User: The target is RNA polymerase subunit sigma-24 from Coriobacteriia: MTDKSIKRIEKFMRHAMAAHGGSVYLVALAQTRSEADAQDVAQDVFCRLLTDGTAFTSDEHLRAWLLRVTVNRCRELWRAPWRHRVENVDELAQLPAPDAPVEDAALEELRADPVWQALRSLPEKLRVVALLHYVEEYTTEEIARIVGSPPATVRTRLHRARKLMRETLESPASPAEEENYGQAHA

The starting binder is a nanobody: EVQLVESGGGVVQPGGSLRLSCAASGFTIRSASLYWYRQAAGIERELIASISLVGRTDYVDSVKGRFTISRDNSENTMYLQMNSLRAEDTGLYYCAAMDLRGPGSLDRRPDYWGQGTLVTVSS

Folding the sequences together gives this model.
């Protein structure tokens, strides 16, 4: 591999991380148990980009590919949580970590947001389509391509996700507050 | 009754700034994605800025770096800060909302629209 090829790859990877790292991280954060798992997923996604041979036709093609890989990696972790560590390639170790994660203060505000909590409380298949629709603003057709489901299935899942989120957000008291009060009497 | 009411439009010189407000009533914006659209004379209404349920923002290229969308859930109001205004920014500006509790469009169509506020950028 020539010096010019190495520099071209580094420039491409730096662009991909700067442009799309935030989206990758937010999807991973919604889909995993912890910030550490979300960071591990994001790193693995960009490691896979570095070793992938796809010729991307546009920045949107790249973004959709990255989010599809993110969703699939989160599904792998859900099925086999003991295998979430990713083997680093030497070339990715030379690159800076993705720069796009929100700052710690912004993450604390997001964690406390009742809408974010309602989104994260959804069953996995509903949560992923709701995240892509309401946060990343994809259409049902685009979501179908990203998650690998028929558009009709995506619409059904969005309908149910919307209903469950409305129910959670219209509760007069949080379930945790009510549970704690009830247990104090027991 | 649901209402969105824009304010803050006016006449400004190129390079100037304006801040648009969109006050909501009849629903809470906490559960809504919020949008600003712009319509210049003879052109279809275009989406220019969005802010999601969780505060994630997005902009069309022509306004990136110059416009900032924000929301204040406690005041039930959305804003558009417009800086470095250009003549091509002239038009009617509409706020719009897609609420989780609304009629249920699943294709990113807003449930509610404002009447629009006019912004004129002229030298």
């Amino acid at each position: 591999m020539t010096d010019k090829s190495i520099k071209r790859i580094e420039k491409f990877m730096r662009h991909a991380m700067a442009a799309h790292g935030g989206s990758v991280y937010l999807v991973a954060l919604a889909q995993t148990r912890s910030e550490a798992d979300a960071q591990d997923v994001a790193q693995d996604v960009f490691c896979r980009l570095l070793t992938d041979g796809t010729a991307f036709t546009s920045d949107e093609h790249l973004r959709a590919w990255l989010l599809r890989v993110t969703v699939n990696r989160c599904r792998e972790l859900w099925r086999a949580p003991w295998r979430h560590r990713v083997e680093n390639v030497d070339e990715l170790a030379q690159l800076p970590a993705p720069d796009a994660p929100v700052e710690d203060a912004a993450l604390e505000e997001l964690r406390a947001d009742p809408v974010w909590q309602a989104l994260r409380s959804l069953p996995e298949k509903l949560r992923v389509v709701a995240l892509l629709h309401y946060v990343e603003e994809y259409t049902t057709e685009e979501i179908a391509r990203i998650v690998g489901s028929p558009p009709a299935t995506v619409r059904t899942r969005l309908h149910r996700a919307r209903k469950l989120m409305r129910e959670t957000l219209e509760s007069p008291a949080s379930p945790a507050e009510e549970e704690n009060y009830g247990q104090a009497h027991a | 009754e649901v209402q969105l009411v824009e304010s803050g439009g006016g006449v400004v010189q190129p390079g100037g700034s304006l801040r648009l407000s969109c006050a909501a009533s009849g629903f809470t914006i906490r559960s809504a994605s919020l949008y600003w659209y712009r319509q210049a004379a003879g052109i279809e209404r275009e989406l220019i800025a969005s802010i999601s349920l969780v505060g994630r923002t997005d902009y069309v290229d022509s306004v990136k770096g110059r416009f900032t969308i924000s929301r204040d859930n406690s005041e039930n109001t959305m804003y558009l800060q417009m800086n470095s205004l250009r003549a091509e920014d002239t038009g009617l500006y509409y706020c719009a909302a897609m609420d989780l509790r609304g009629p249920g469009s699943l294709d990113r169509r807003p449930d509610y629209w404002g009447q629009g506020t006019l912004v004129t950028v002229s030298s």

Where does it sit?

Reply: On a mostly helical surface. Its CDR2 loop covers a hydrophobic patch formed by target L110, V115, W116 and V135, beside the target's acidic E136 and E137. CDR3 lies against target Y134 and the helix bearing R162, M165 and R166. Numbering is sequential along each chain, not an antibody scheme. Structures and outcomes alike are computational: a prediction, not an assay, decides each verdict.

User: Binder G104 hydrogen-bonds to target R162 through its backbone. Estimate whether G104S improves, impairs or maintains binding.

Reply: Likely impairs, by prediction. Serine bonds to and rests against target R162, but the pose shifts, and binder L100 loses its backbone bond to that arginine. New CDR1 contacts apparently don't compensate. The loop may need glycine's flexibility, and the starting design remains the baseline.

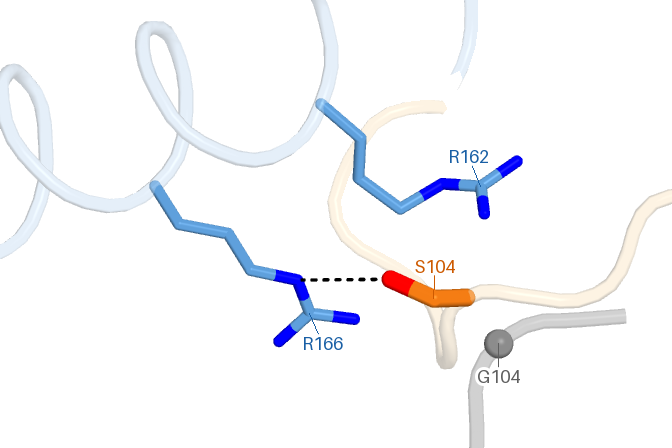
G104S near target R162 and R166, with the old side chain gray, the new one orange and target residues blue. Here and below, any dashes link polar atoms that lie close in one sampled model; a bond that most other predictions lack is treated as absent in the text.

User: Binder R30, in CDR1, only grazes target P114 and V115. Quick sanity check on R30T: gain, loss or wash?

Reply: A large predicted loss. The candidate has no reliable pose, and arginine's faint contacts don't explain so steep a drop.

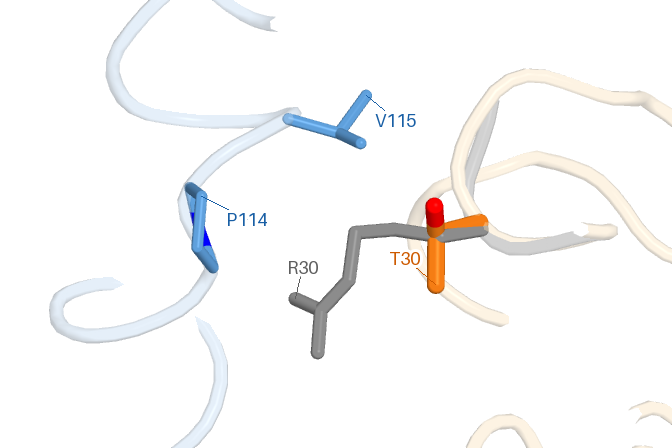
R30T laid onto the baseline pose, beside target P114 and V115.

User: Binder L53, in CDR2, rests against target V115 and Y134. Tell me whether pairing the same R30 replacement with glycine there, R30T+L53G, affects binding.

Reply: It seems to: predicted binding weakens. With no dependable placement of the binder, I can't say what removing the leucine contributes.

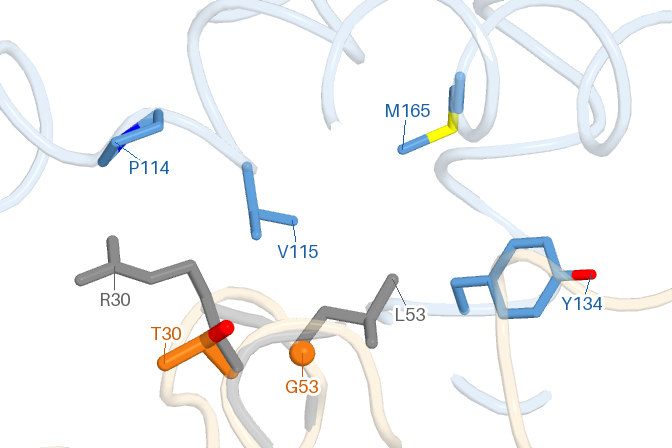
R30T+L53G overlaid on the baseline pose, with target P114, V115 and Y134.

User: Binder L100 nestles among target Y134, R162 and M165. What's your best estimate: does L100N strengthen, weaken or preserve binding?

Reply: Weakens it greatly, by this estimate, and no convincing pose emerges. Asparagine is near leucine in size but polar, so it probably makes a poor partner for the ring and the methionine.

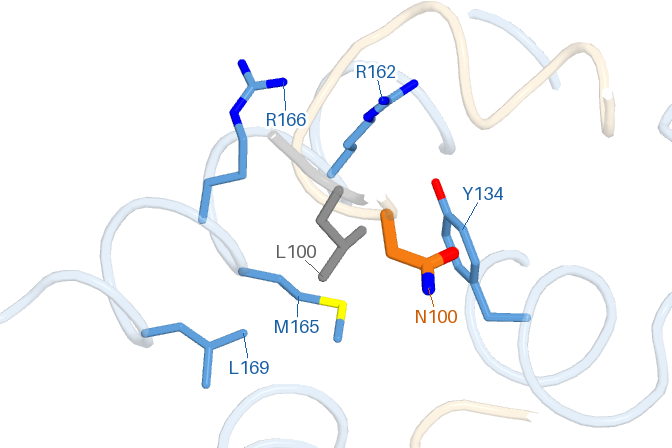
L100N laid onto the baseline pose, among target Y134, R162 and M165.

User: Binder S33 brushes target Y134, and binder P103 brushes target R162. Does S33D+P103G leave binding unchanged?

Reply: No, predicted binding goes down sharply, and the pose is uncertain. A new charge in CDR1 or a looser CDR3 could be responsible, but the two can't be separated.

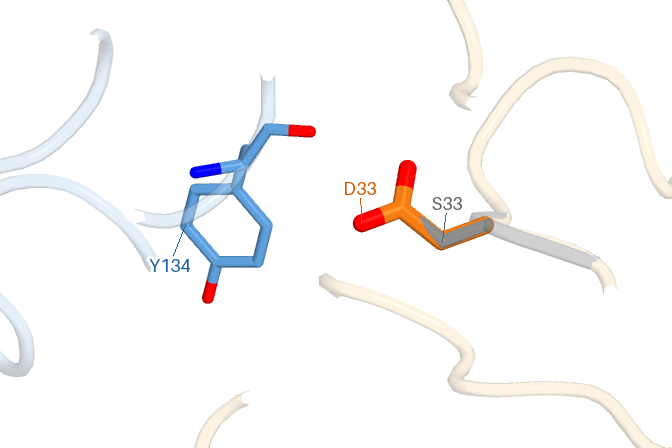
S33D overlaid on the baseline pose, next to target Y134.

User: Binder V54 sits on the hydrophobic patch, while binder R101 lies along target R166 and forms a salt bridge with E170. Estimate the effect of V54F+R101L.

Reply: It likely improves binding, as modelled, and becomes the baseline. F54 keeps valine's partners and also reaches target D113 and L119. L101 gives up the salt bridge but meets target L169 and makes a backbone bond to R166. Fuller hydrophobic coverage is a plausible reason, though neither replacement can take the credit alone.

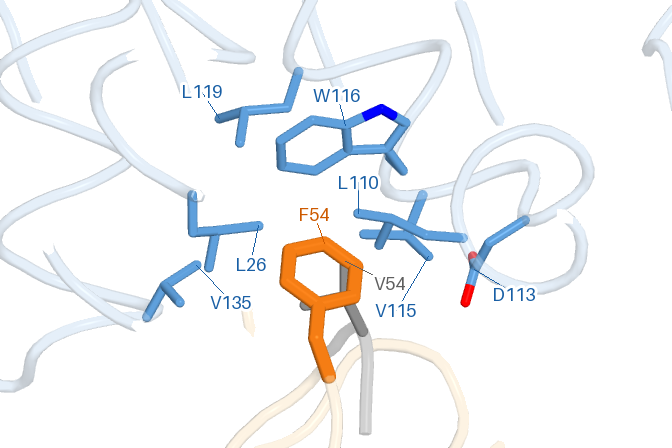
V54F among target L110, D113, V115, W116, L119 and V135.

User: Binder R56 forms a salt bridge with target E136, close to the target's positive R63. R56G: gain, loss or wash?

Reply: A predicted wash, so R56 stays. Glycine makes no lasting contact. Perhaps losing the attraction and relieving the repulsion roughly cancel.

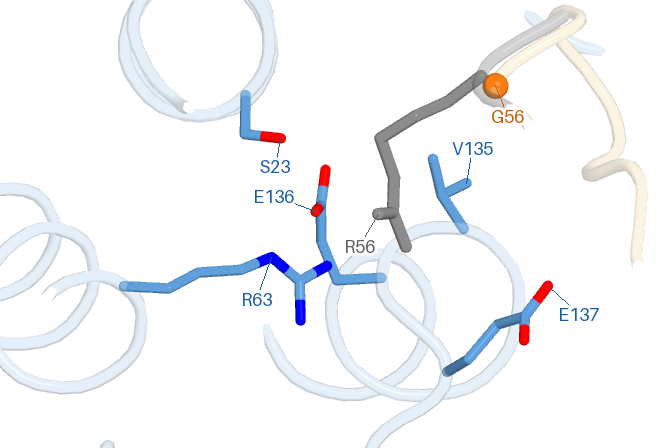
R56G near target S23, R63 and E136.

User: In this baseline, binder R30 leans on target P114 and V115. Tell me whether R30E affects binding.

Reply: It seems to: modelled binding weakens. Glutamate lands near target D113, where like charges probably repel. Farther away, binder R108 loses its bond to the backbone of target E137.

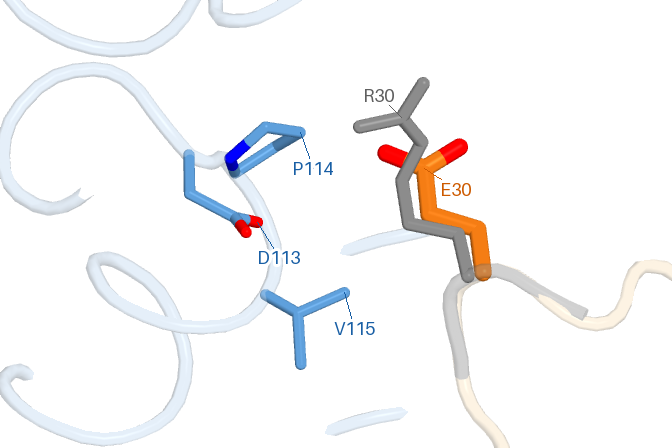
R30E beside target D113, P114 and V115.

User: Back to binder R56, between target E136 and R63. Could you give me your best estimate for R56K?

Reply: Binding is preserved, by this prediction, and the baseline stands. Lysine touches target E136 without the salt bridge and remains near R63, suggesting that the bridge adds little overall.

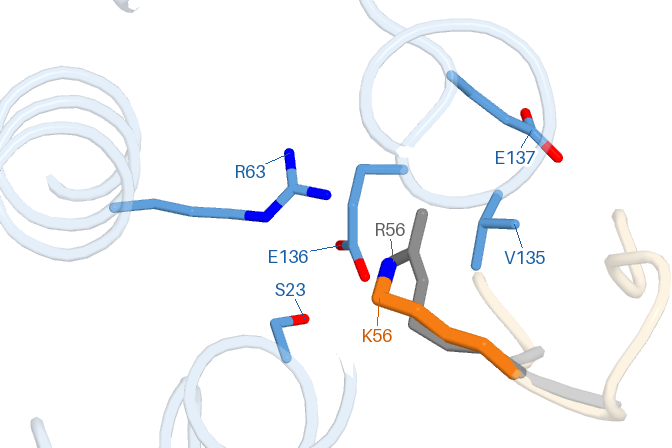
R56K with target R63 and E136.

User: Binder F54 is surrounded by target L110, V115, W116, L119 and V135, and also touches D113. Does F54R leave binding unchanged?

Reply: No, expected binding falls steeply, with no trustworthy pose. Burying a charge among hydrophobic residues probably costs more than the nearby aspartate could repay.

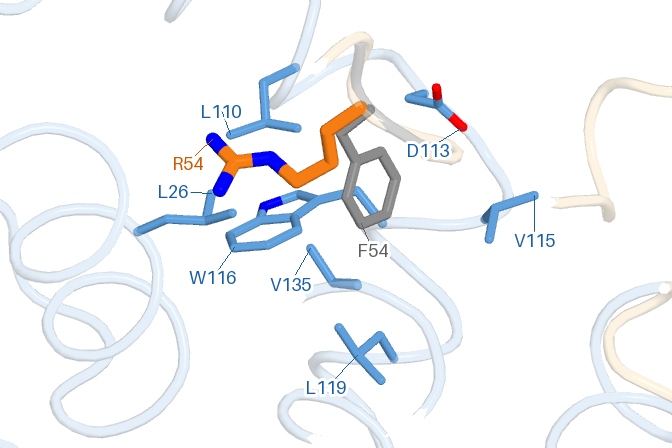
F54R laid onto the baseline pose, among target L110, D113, W116 and V135.

User: Binder L53 now rests on target Y134. Estimate whether L53N improves, impairs or maintains binding.

Reply: Likely impairs, as computed. Asparagine hardly reaches target V115 and Y134, and binder S33 loses a bond to that tyrosine's backbone. CDR3 picks up contacts, but they seem not to make up for the lost nonpolar packing.

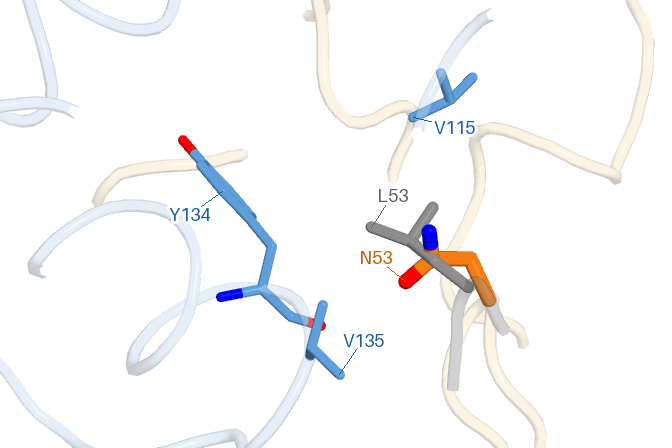
L53N beside target V115, Y134 and V135.

User: Binder M98, in CDR3, also lies against target Y134. Quick check on M98R: gain, loss or wash?

Reply: A predicted gain, carried into the baseline. Arginine still touches target Y134 and hydrogen-bonds to both the side chain and backbone of H133. Binder L101 and L106 also gain contact with target M165 and H159, respectively. Arginine's long stem probably stands in for methionine while its tip adds polar bonds.

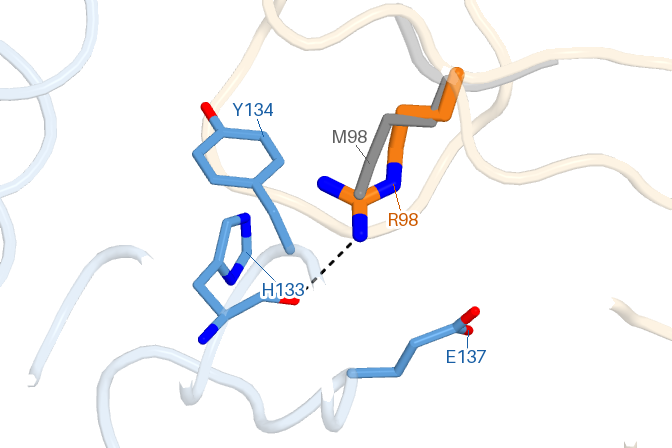
M98R with target H133, Y134 and E137.

User: Binder R56 still pairs with target E136 near R63. Tell me whether R56T affects binding.

Reply: It doesn't appear to in the prediction, so it isn't kept. Threonine finds no consistent partner, which fits a position that contributes little on balance.

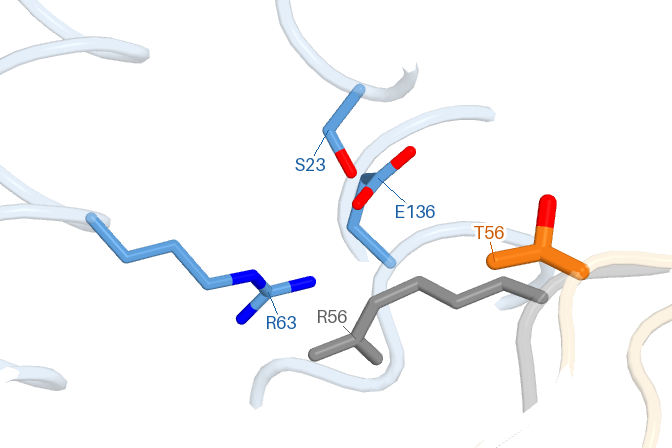
R56T near target S23, R63 and E136.

User: Binder S52, in CDR2, touches target V135. By your best estimate, does S52R strengthen, weaken or preserve binding?

Reply: Strengthens, by this prediction, and it joins the baseline. Arginine bonds to the backbone of target V135 and lies along E137, despite approaching R63. Elsewhere, binder R108 gains a salt bridge with target E142 and binder S105 a backbone bond to target H133, while some contacts with target Y134 and H159 disappear. The benefit may come from both the longer reach and this resettling.

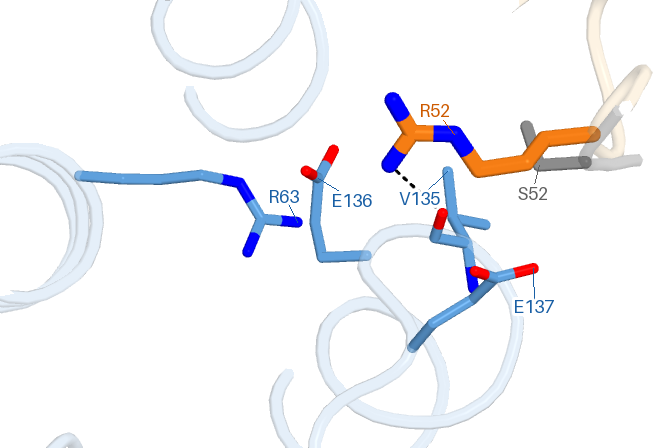
S52R among target R63, V135, E136 and E137.

User: Binder F54 still covers the hydrophobic patch, including target V115 and L119. Does F54Y leave binding unchanged?

Reply: No, computed binding goes down. Tyrosine hydrogen-bonds to target D113 and the W116 backbone and reaches L26, but loses V115 and L119. Binder R30 also comes off target V115. Accommodating the hydroxyl seems to cost packing worth more than the new bonds.

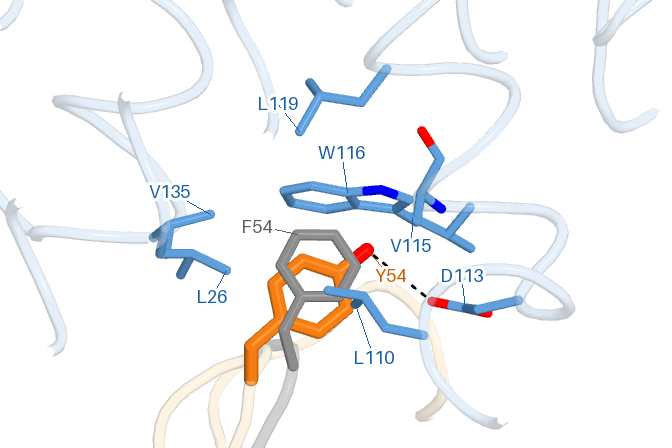
F54Y among target L26, D113, V115, W116 and L119.

User: Binder L101 lies against target M165, R166 and L169. Estimate what L101I does to binding.

Reply: Likely maintains it, as modelled, so leucine stays. Isoleucine keeps the same partners and backbone bond, with some reshuffling elsewhere in CDR3. This surface appears to accept either branching pattern.

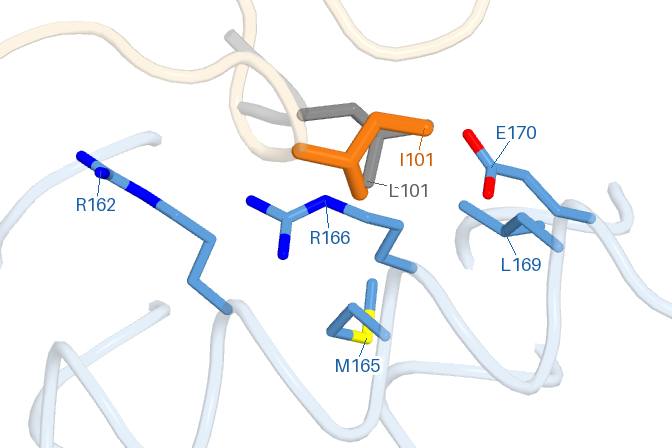
L101I against target M165, R166 and L169.

User: Binder L53 now contacts target V135, and binder D107, in CDR3, skims target H133. L53Y+D107E: gain, loss or wash?

Reply: A large predicted loss. Y53 touches target V115 and V135, while E107 has no stable partner. Binder F54 loses target V115 and W116, and binder R30 also loses that valine. The bulky tyrosine may crowd its neighbors off the patch, though D107E could share the blame.

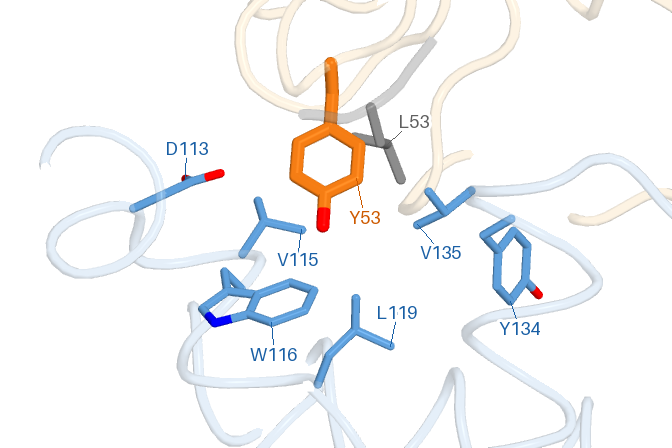
L53Y near target V115, W116 and V135.

User: Binder L100 sits against target Y134 and M165. Could you give me your best estimate for L100R?

Reply: It weakens binding greatly, by this prediction. R100 bonds to target H133 and keeps Y134, but leaves M165. Binder R98 loses its bond to that histidine's backbone, binder S105 loses its own bond there, and binder L106 comes off target L158. The new arginine probably competes for a partner that is already engaged.

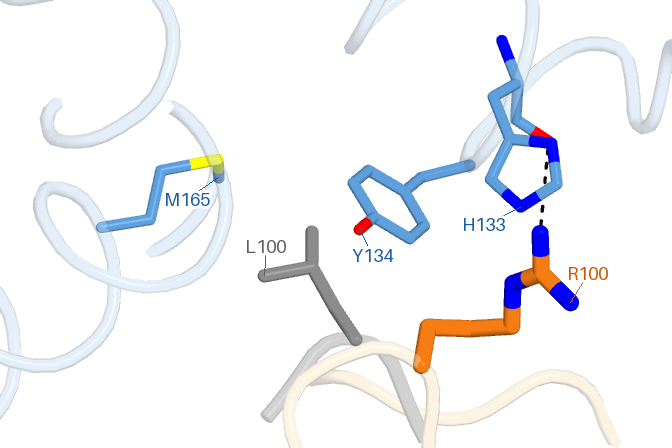
L100R with target H133, Y134 and M165.

User: Which candidate ranks highest overall?

Reply: The one carrying S52R+V54F+M98R+R101L. It is predicted to bind far better than the start, with a confidently modelled interface.

Its sequence is: EVQLVESGGGVVQPGGSLRLSCAASGFTIRSASLYWYRQAAGIERELIASIRLFGRTDYVDSVKGRFTISRDNSENTMYLQMNSLRAEDTGLYYCAARDLLGPGSLDRRPDYWGQGTLVTVSS

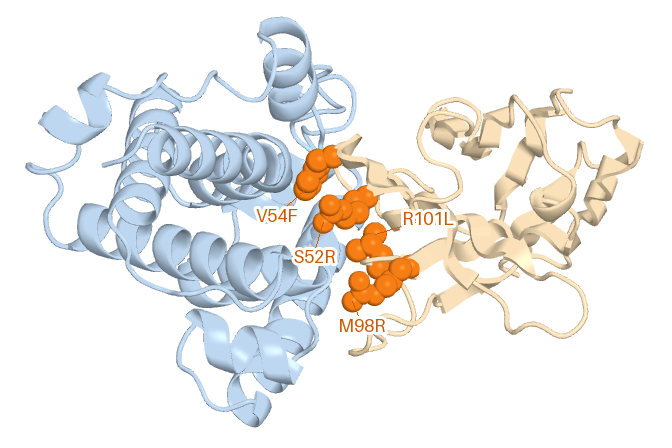
The whole final complex, with the target pale blue, the binder pale orange and side chains that differ from the start as orange spheres.

User: So what does this target want from a binder?

Reply: The predictions favor two hydrophobic anchors supported by hydrogen bonds. One is phenylalanine at binder position 54, on the patch around target V115 and W116, with leucine beside it at 53. The other is binder L100 on target Y134 and M165, with leucine or isoleucine at 101 along the helix. Arginines at binder 52 and 98 reach the backbone at target V135 and H133. Arginine is also preferred at binder 30 and glycine at 104, whereas 56 tolerates glycine, lysine or threonine.

On the binder, the predictions disfavor a charge or hydroxyl at 54, polar or charged residues at 100, asparagine and possibly extra bulk at 53, and threonine or an acid at 30. New hydrogen bonds appear to help only where the hydrophobic anchors stay seated.